# Nanobody design against a DUF86 domain-containing protein

The surface covered by this nanobody was largely helical, with hydrophobic side chains bordered by charged residues and loops. It belonged to a DUF86 domain-containing protein from Pseudomonadota. All structures and effects on binding described here were computed, not measured.

Target sequence: MNRSDLERLRDAREYVKYAIQDAGGLSAKALAQARQPQHATLFDLVVIGETLNKVSAELKAAAPSLPWKAVTNLRNIIVHSYWLIDLEIVAAVIEKDLDPLLAELTKLIEFVERTGK

Starting nanobody: DVQLVESGGGLVHPGGSLRLSCAASGRTFDLRDMGWFRQAPGKDREFVAAIRGFFGNTYYADSVQGRFTISRDNDKNSVYLQMNSLKPEDTAVYYCAALKGAGSLRKPEDYAYWGRGTQVTVSS

In silico complex, binder last:
């Protein structure tokens, strides 16, 4: 069953909320050393990257402020290159970038809802 | 482990332009916050410009705002500093640097990885 772009955006936003929640307020340094919240948050990031990767090229082009390539690359590093994972850089993305990502996804969802997609 | 290599320095007259390049190693480049710093003889290393990895936002020291432009090319693992309207006061060794993780974009002590530097000389 194919999902619409709007459904994908909503799913991704929900998993961004889960990632923030699962990180539990830990600093990037602390999260890099805390296996259980780290693993939960890594799974959430994989879902976010997978889901956003499948958004249409047309919608991605209309929202260049979202870090489409960076989100997909993060997912690919987690899934395919575990020996290259720099846990402090991943944890820093969680600490620094998830709140702005949530805000940008929310703006895009509102835009798509208003334009009838 | 990140290795950084700067290039593009040189001698230029006041009002001239140079473009510095920084080639970075590693697959996490897209995620990494990058900065340019400079150090004139007898002075402390000072912040010039930074670019966020994830969202790509740019930040500049007041002394270079409007004259310098930082950019990145994630496909080439590279960061650039376009320096226009150069002044003698811009003469320094310019360093490319990268954050390991969290840290202030403006504080050199928060950067874990540094290039060897490239000399920029602005002389009449």
């Amino acid at each position: 069953m194919n999902r619409s772009d709007l459904e994908r955006l909503r799913d991704a936003r929900e998993y961004v909320k889960y990632a923030i929640q699962d990180a539990g307020g830990l600093s990037a340094k602390a999260l890099a050393q805390a296996r259980q919240p780290q693993h939960a948050t890594l799974f959430d990031l994989v879902v976010i990257g997978e889901t956003l990767n499948k958004v249409s090229a047309e919608l991605k082009a209309a929202a260049p402020s979202l870090p489409w390539k960076a989100v997909t690359n993060l997912r690919n590093i987690i899934v395919h290159s575990y020996w290259l994972i720099d846990l402090e850089i991943v944890a820093a993305v969680i600490e620094k970038d998830l709140d702005p990502l949530l805000a940008e996804l929310t703006k895009l969802i509102e835009f798509v809802e208003r334009t009838g997609k | 482990d990140v290795q950084l290599v700067e290039s593009g320095g040189g001698l230029v007259h006041p009002g001239g332009s140079l473009r510095l390049s920084c080639a970075a190693s590693g697959r996490t480049f897209d995620l990494r916050d990058m900065g340019w710093f400079r150090q004139a003889p007898g002075k402390d290393r000072e912040f010039v410009a930074a670019i966020r990895g994830f969202f790509g936002n740019t930040y500049y020291a007041d002394s270079v705002q409007g004259r310098f432009t930082i950019s990145r090319d994630n496909d080439k693992n590279s960061v650039y500093l376009q320096m226009n309207s150069l002044k003698p006061e811009d003469t320094a060794v310019y360093y490319c640097a990268a954050l390991k993780g969290a840290g202030s974009l403006r504080k050199p002590e928060d950067y874990a990885y540094w290039g060897r530097g490239t000399q920029v000389t602005v002389s009449s």

Numbering runs sequentially along each chain and follows no antibody scheme. Replacements always refer to the binder.

At the start, CDR1 laid L31 against target L74, I89 and V93, while R32 formed a salt bridge with target D86. In CDR2, F54 and F55 lay around target P67, and R52 paired with target D97. CDR3 contributed K100, resting on target E88. Each step modified the running best, initially this design, and was compared with it.

## 1. G101I+A102L

Predicted affinity with G101I+A102L was severely compromised. Both original CDR3 residues had only grazed the target, near its A92 and K96, and with the larger side chains no reliable pose emerged. The loop may have lacked room for them or needed glycine's flexibility, but the two replacements could not be separated. The starting design was kept.

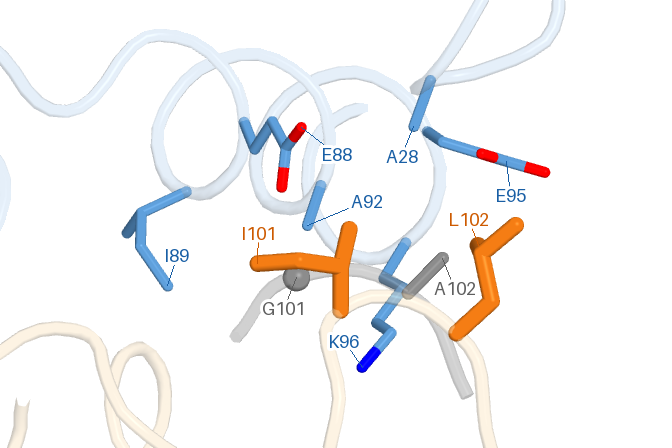
G101I+A102L near target A92, E95 and K96, with old side chains in gray, new ones in orange and target residues in blue. Each close-up shows one of several predicted models, with close polar atoms joined by dashes; the discussion ignores those that don't recur across predictions.

## 2. F55H+K100I

For the F55H+K100I variant, binding probably deteriorated sharply. F55 had packed against target P67, D97, P100 and L101, and binder K100 against target E88. The variant could not be placed with confidence and was dropped. Histidine's smaller, more polar ring may have suited that largely nonpolar patch poorly, though K100I could also have contributed.

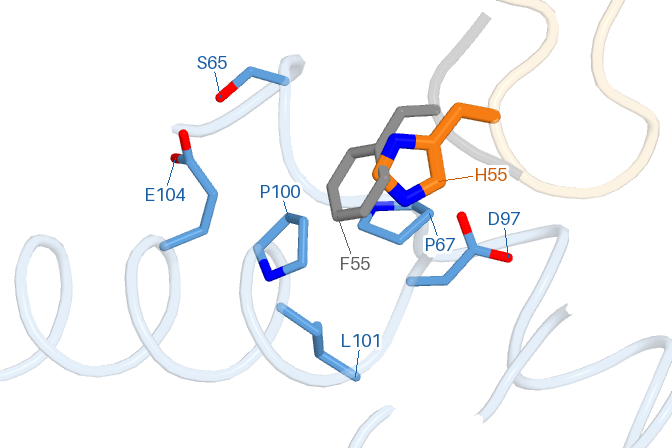
F55H beside target P67, D97, P100 and L101.

## 3. F54I+Y113H

F54I+Y113H was likely detrimental to binding relative to the running best. Isoleucine in CDR2 kept the contacts with target P67, A70, V93 and D97 but no longer reached V71, and binder K100 came away from target E88. CDR3 position 113 made no lasting contact in either form. Losing the ring's reach was a plausible cause, although an indirect effect of Y113H remained possible. Neither replacement was kept.

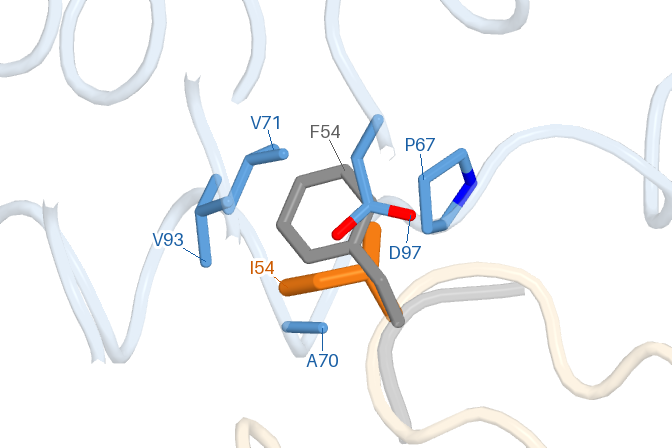
F54I among target P67, A70, V71, V93 and D97.

## 4. D30L+A102S

The predicted change in binding for D30L+A102S was an increase. In CDR1, leucine exchanged aspartate's hydrogen bond to target N73 for packing against the same residue. In CDR3, serine turned a marginal contact into a hydrogen bond with target E95. Binder F54 also gained target L101, while T28 loosened from target I89.

Leucine is cheaper to strip of water than aspartate, and serine adds a hydrogen-bond donor with little bulk, so either could have helped. Both entered the running best.

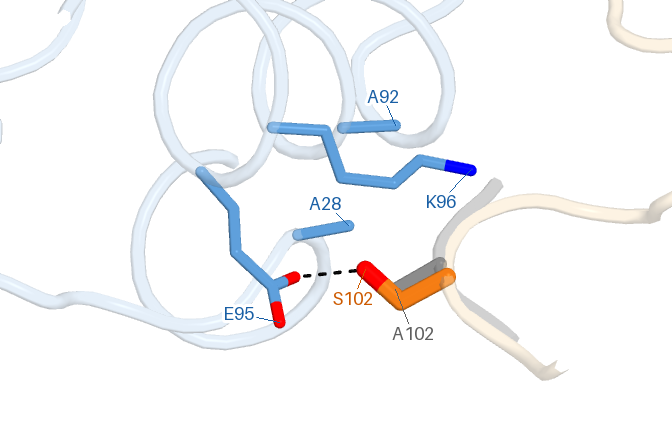
A102S near target A28, A92, E95 and K96.

## 5. G101N

Put simply, G101N was predicted to make the binder hold the target far less tightly. Asparagine gained a backbone hydrogen bond with target K96, and binder L31 packed on target V93. However, binder R52 stopped packing on K96, and S102 lost its bond to target E95. This single replacement suggested that a side chain at position 101 disturbed the neighboring contacts. Glycine stayed.

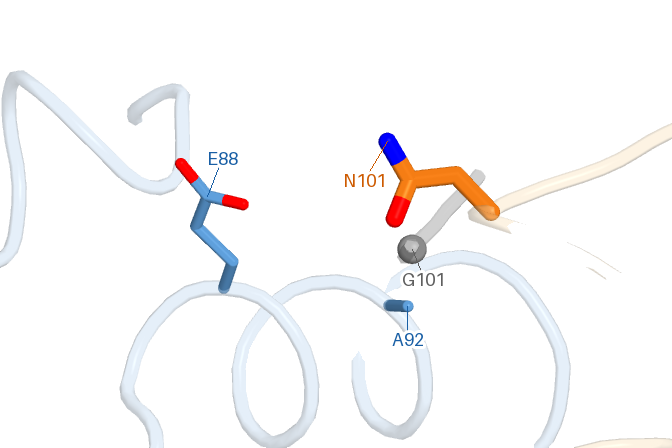
G101N near target E88 and A92.

## 6. G103K

Compared with the running best, G103K produced looser modelled binding and was set aside. This CDR3 position only brushed target K96, before and after, so the contacts did not explain the loss.

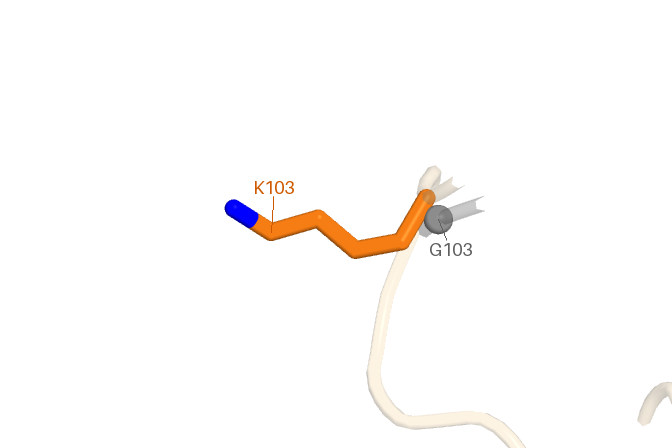
G103K, with no target residue close enough to be drawn.

## 7. T28Q+R32F

With T28Q+R32F, predicted affinity was compromised. Glutamine reached further from CDR1 than threonine, packing on target I77 and I89 and hydrogen bonding to the backbone of L84. Phenylalanine preserved position 32's packing on target I89 but could not make the salt bridge to D86.

Binder K100 took up a bridge to D86 and R27 bonded to target S81, while F54 lost target L101. Removal of the arginine was the likelier liability, though it was not tested alone. The pair was discarded.

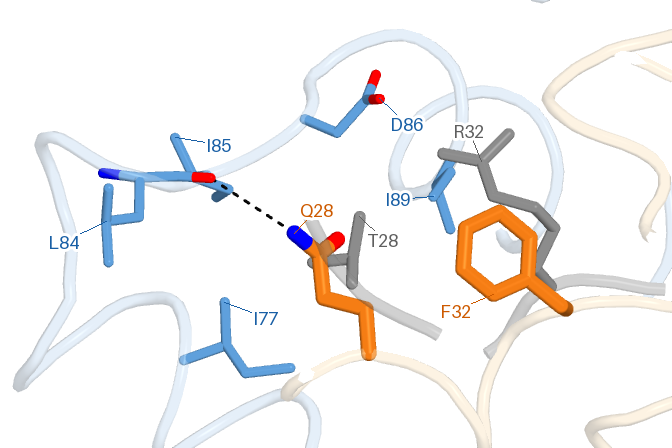
T28Q+R32F beside target I77, L84, D86 and I89.

## 8. G53F

For the G53F variant, binding probably improved. The CDR2 glycine had made no stable contact, whereas phenylalanine packed against target A70 and V93, apparently covering hydrophobic surface that had been underused. Binder R27 also engaged target S81 and L84, and L31 packed on target N73.

The gain came despite the loss of two polar links, from binder D33 to target K96 and from binder S102 to target E95. G53F joined the running best.

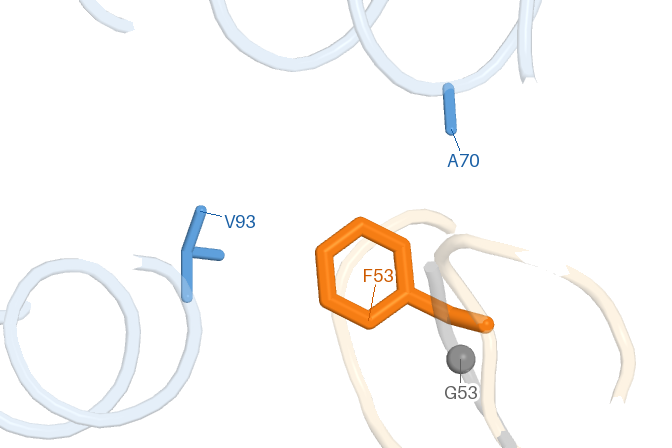
G53F against target A70 and V93.

## 9. K100T

K100T was likely neutral for binding. By this stage the CDR3 lysine only skimmed target D86 and E88, and threonine did much the same, also brushing I89. The positive charge seemed to contribute little despite the acidic neighbors. The running best kept its lysine.

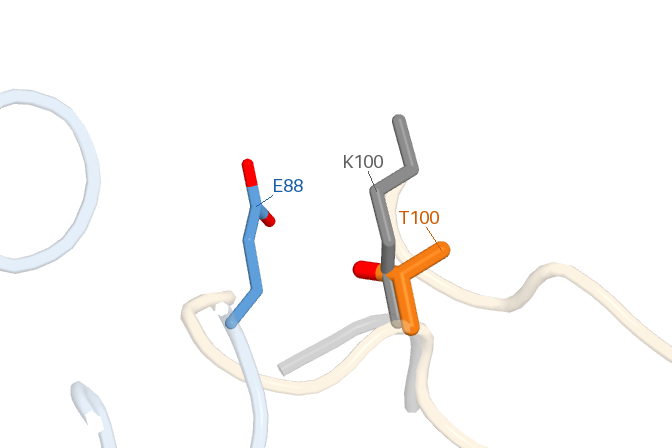
K100T near target E88.

## 10. L31I+K100T

The computed change in binding for L31I+K100T was a large decrease. L31 had packed against target N73, L74, I77 and I89, while binder K100 was peripheral. The variant yielded no dependable pose and was dropped. Since K100T alone had been neutral, suspicion fell on isoleucine's different branching or on the combination, but there were no new contacts to judge from.

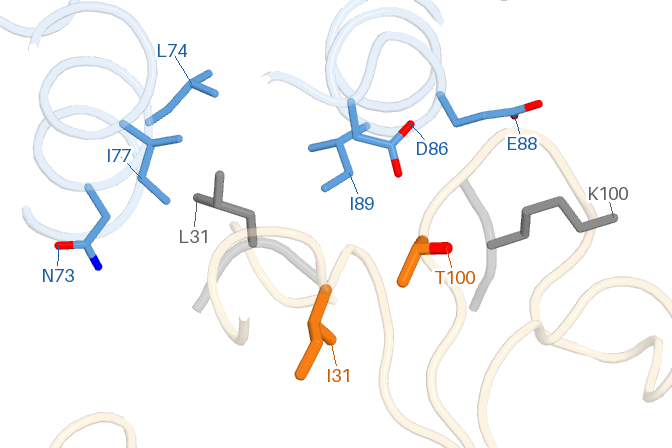
L31I+K100T laid onto the earlier design's pose, near target N73, L74, I77, E88 and I89.

## 11. T28Q+L31I

In short, T28Q+L31I was expected to make the binder grip the target more tightly. Glutamine again hydrogen bonded to the backbone of target L84, a residue that threonine had hardly reached. Isoleucine retained leucine's packing on target N73, L74, I77 and I89, while binder F54 lost target A70.

The new bond was the most visible gain, though neither replacement was isolated. Both had appeared in unfavorable pairs, so their effects evidently depended on context. Both were carried forward.

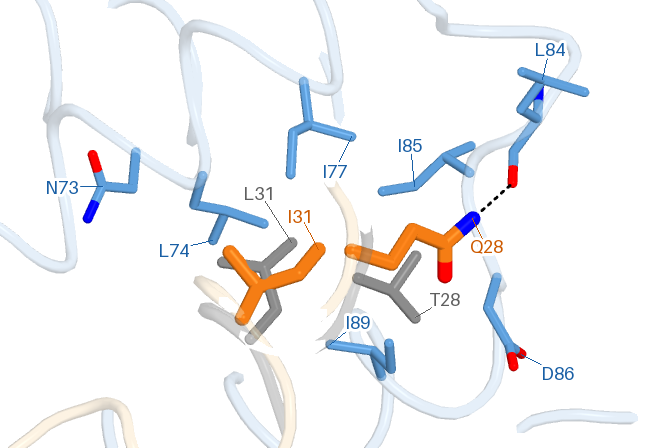
T28Q+L31I beside target N73, L74, I77, L84 and I89.

## 12. F55K+G103Y

Against the running best, F55K+G103Y produced much looser predicted binding. Lysine kept target P67, formed a salt bridge with E104 and bonded to the backbone of S65, but gave up the packing on D97, P100 and L101. Binder F54 also traded target L101 for A70. Tyrosine preserved position 103's backbone hydrogen bond with target K96.

Exposed polar contacts probably could not repay the lost hydrophobic cover, although tyrosine's bulk may have added to the cost. Neither was kept.

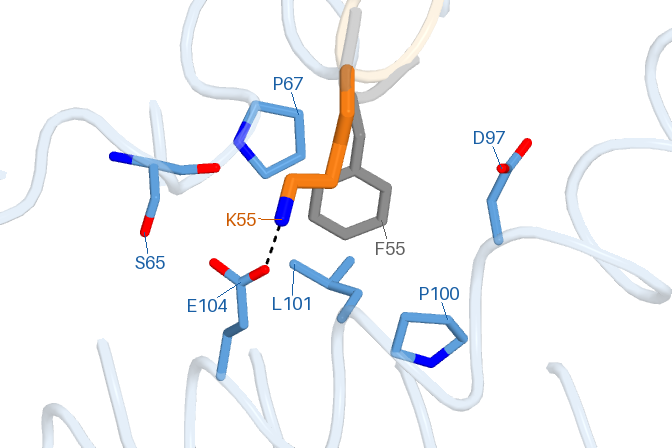
F55K among target S65, P67, P100, L101 and E104.

## 13. I31E+F55Y

Modelled affinity with I31E+F55Y was heavily compromised. Glutamate lost isoleucine's packing on target L74, I77 and I89 and was left just touching N73, as might be expected of a charge facing hydrophobic side chains. Tyrosine stayed on target P67 and P100 and bonded to the backbone of L101, but no longer packed on D97 or L101. Binder F54 regained target A70. Either replacement could have hurt, and both were discarded.

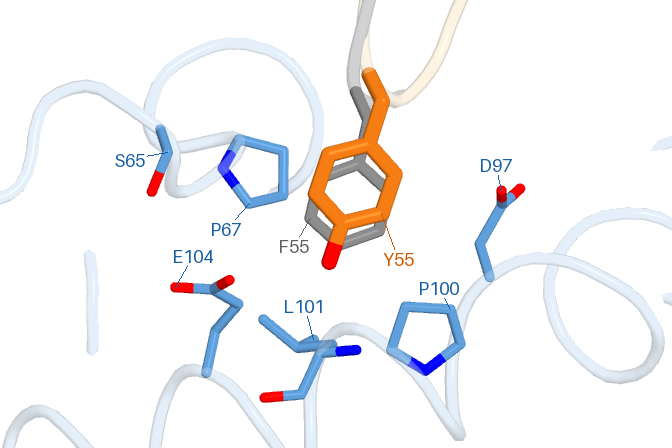
F55Y beside target P67, D97, P100 and L101.

## 14. R52K+G101A

For the R52K+G101A variant, binding probably deteriorated. Arginine had packed on target K96 and formed a salt bridge with D97. Lysine, with the same charge but less reach, held neither contact. Alanine added packing on target E88 and I89, yet binder G103 lost its bond to target K96, and I31 left target N73. The loss could have come from either position, and the running best was unchanged.

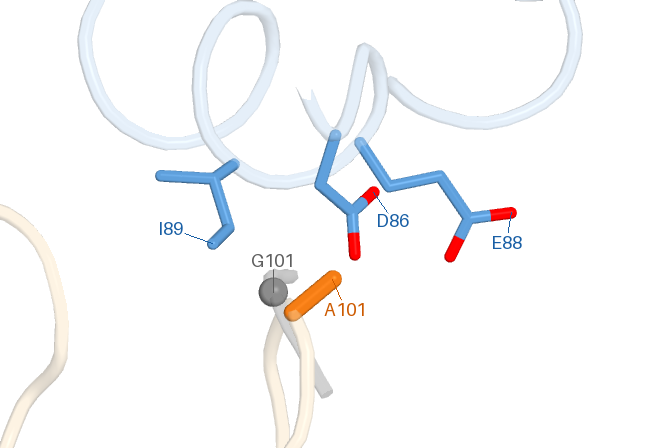
G101A near target D86, E88 and I89.

## 15. F54L+S102D

F54L+S102D was likely detrimental to binding. Leucine kept target P67, V71 and D97 and picked up A70, which binder F53 lost, but it did not reach V93 or L101. As in step 3, an aliphatic side chain covered less than the ring. Aspartate packed on target E88 but placed a negative charge near E95, a second plausible penalty. The pair was not adopted.

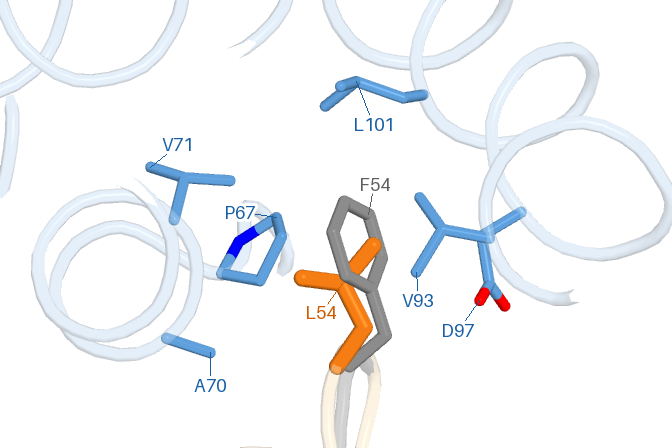
F54L among target P67, A70, V71, V93, D97 and L101.

## 16. R52Y

The predicted change in binding for R52Y was a decrease. Tyrosine made no persistent target contact, forfeiting both the packing on K96 and the salt bridge to D97. Binder F54 regained target A70, which did not compensate. Together with step 14, this suggested that the site favored arginine's combination of length and charge. R52 was retained.

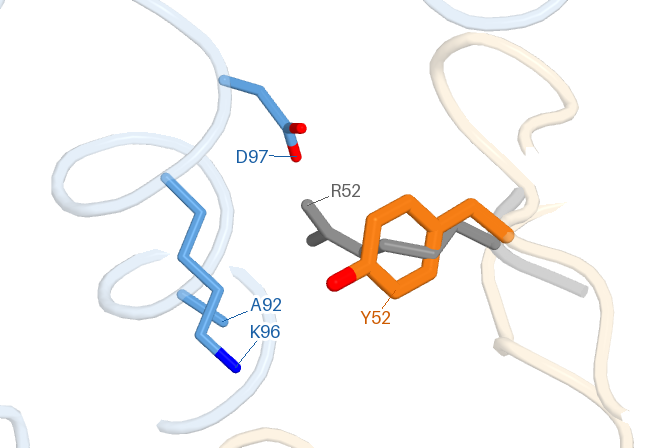
R52Y near target A92, K96 and D97.

## 17. K100N+S102N

Put simply, K100N+S102N was predicted to leave the binder holding on about as before. Binder position 100 remained peripheral. N102 packed on target A92 and hydrogen bonded to E95 and K96, where serine had made only glancing contacts. These bonds may merely have replaced bonds to water. The running best stood.

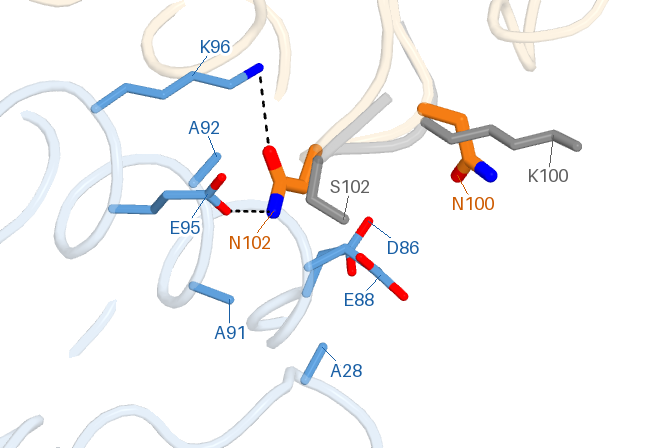
K100N+S102N near target E88, A92, E95 and K96.

## 18. R27Y+G103M

Compared with the running best, R27Y+G103M produced roughly equivalent predicted binding. CDR1 position 27 stayed at the fringe, near target I77 and L84, and methionine lost glycine's backbone bond with target K96. Binder Q28 also lost its bond to target L84, I31 its packing on target I89, and R52 its bridge to target D97, while F54 gained target A70. The contacts did not explain why these losses cost so little. The pair was not kept.

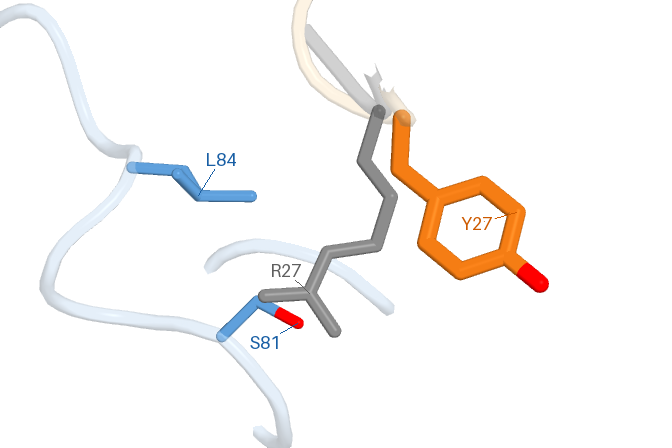
R27Y near target S81 and L84.

## The final design and what the target favored

The best design came from step 11 and carried T28Q+D30L+L31I+G53F+A102S. It was predicted to bind far better than the start, with a confidently modelled interface.

Final nanobody: DVQLVESGGGLVHPGGSLRLSCAASGRQFLIRDMGWFRQAPGKDREFVAAIRFFFGNTYYADSVQGRFTISRDNDKNSVYLQMNSLKPEDTAVYYCAALKGSGSLRKPEDYAYWGRGTQVTVSS

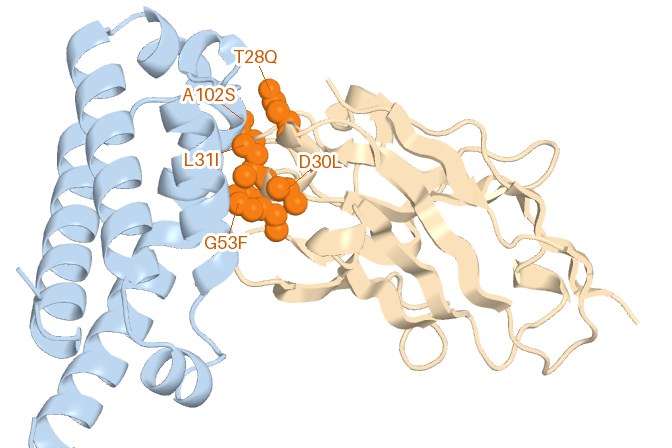
The whole final complex, with the target in pale blue, the binder in pale orange and side chains that differ from the start as orange spheres.

The predictions favored a hydrophobic center with a few polar anchors. Phenylalanines at binder positions 53, 54 and 55 covered target P67, A70, V71, V93, P100 and L101, and G53F was the only gain traced to a single replacement. CDR1 favored a branched hydrophobic residue at 31, facing target L74, I77 and I89, with leucine at 30 against target N73. The anchors were arginines at 32 and 52, for target D86 and D97, and glutamine at 28, for the backbone of target L84.

In CDR3, the predictions favored glycine at 101 and 103 and a small, uncharged polar residue at 102, while position 100 tolerated some variation. They weighed against smaller or more polar residues at 54 and 55, acids at 31 or 102, a side chain at 101, lysine at 103, and loss of either anchoring arginine, although much of that evidence came from paired replacements.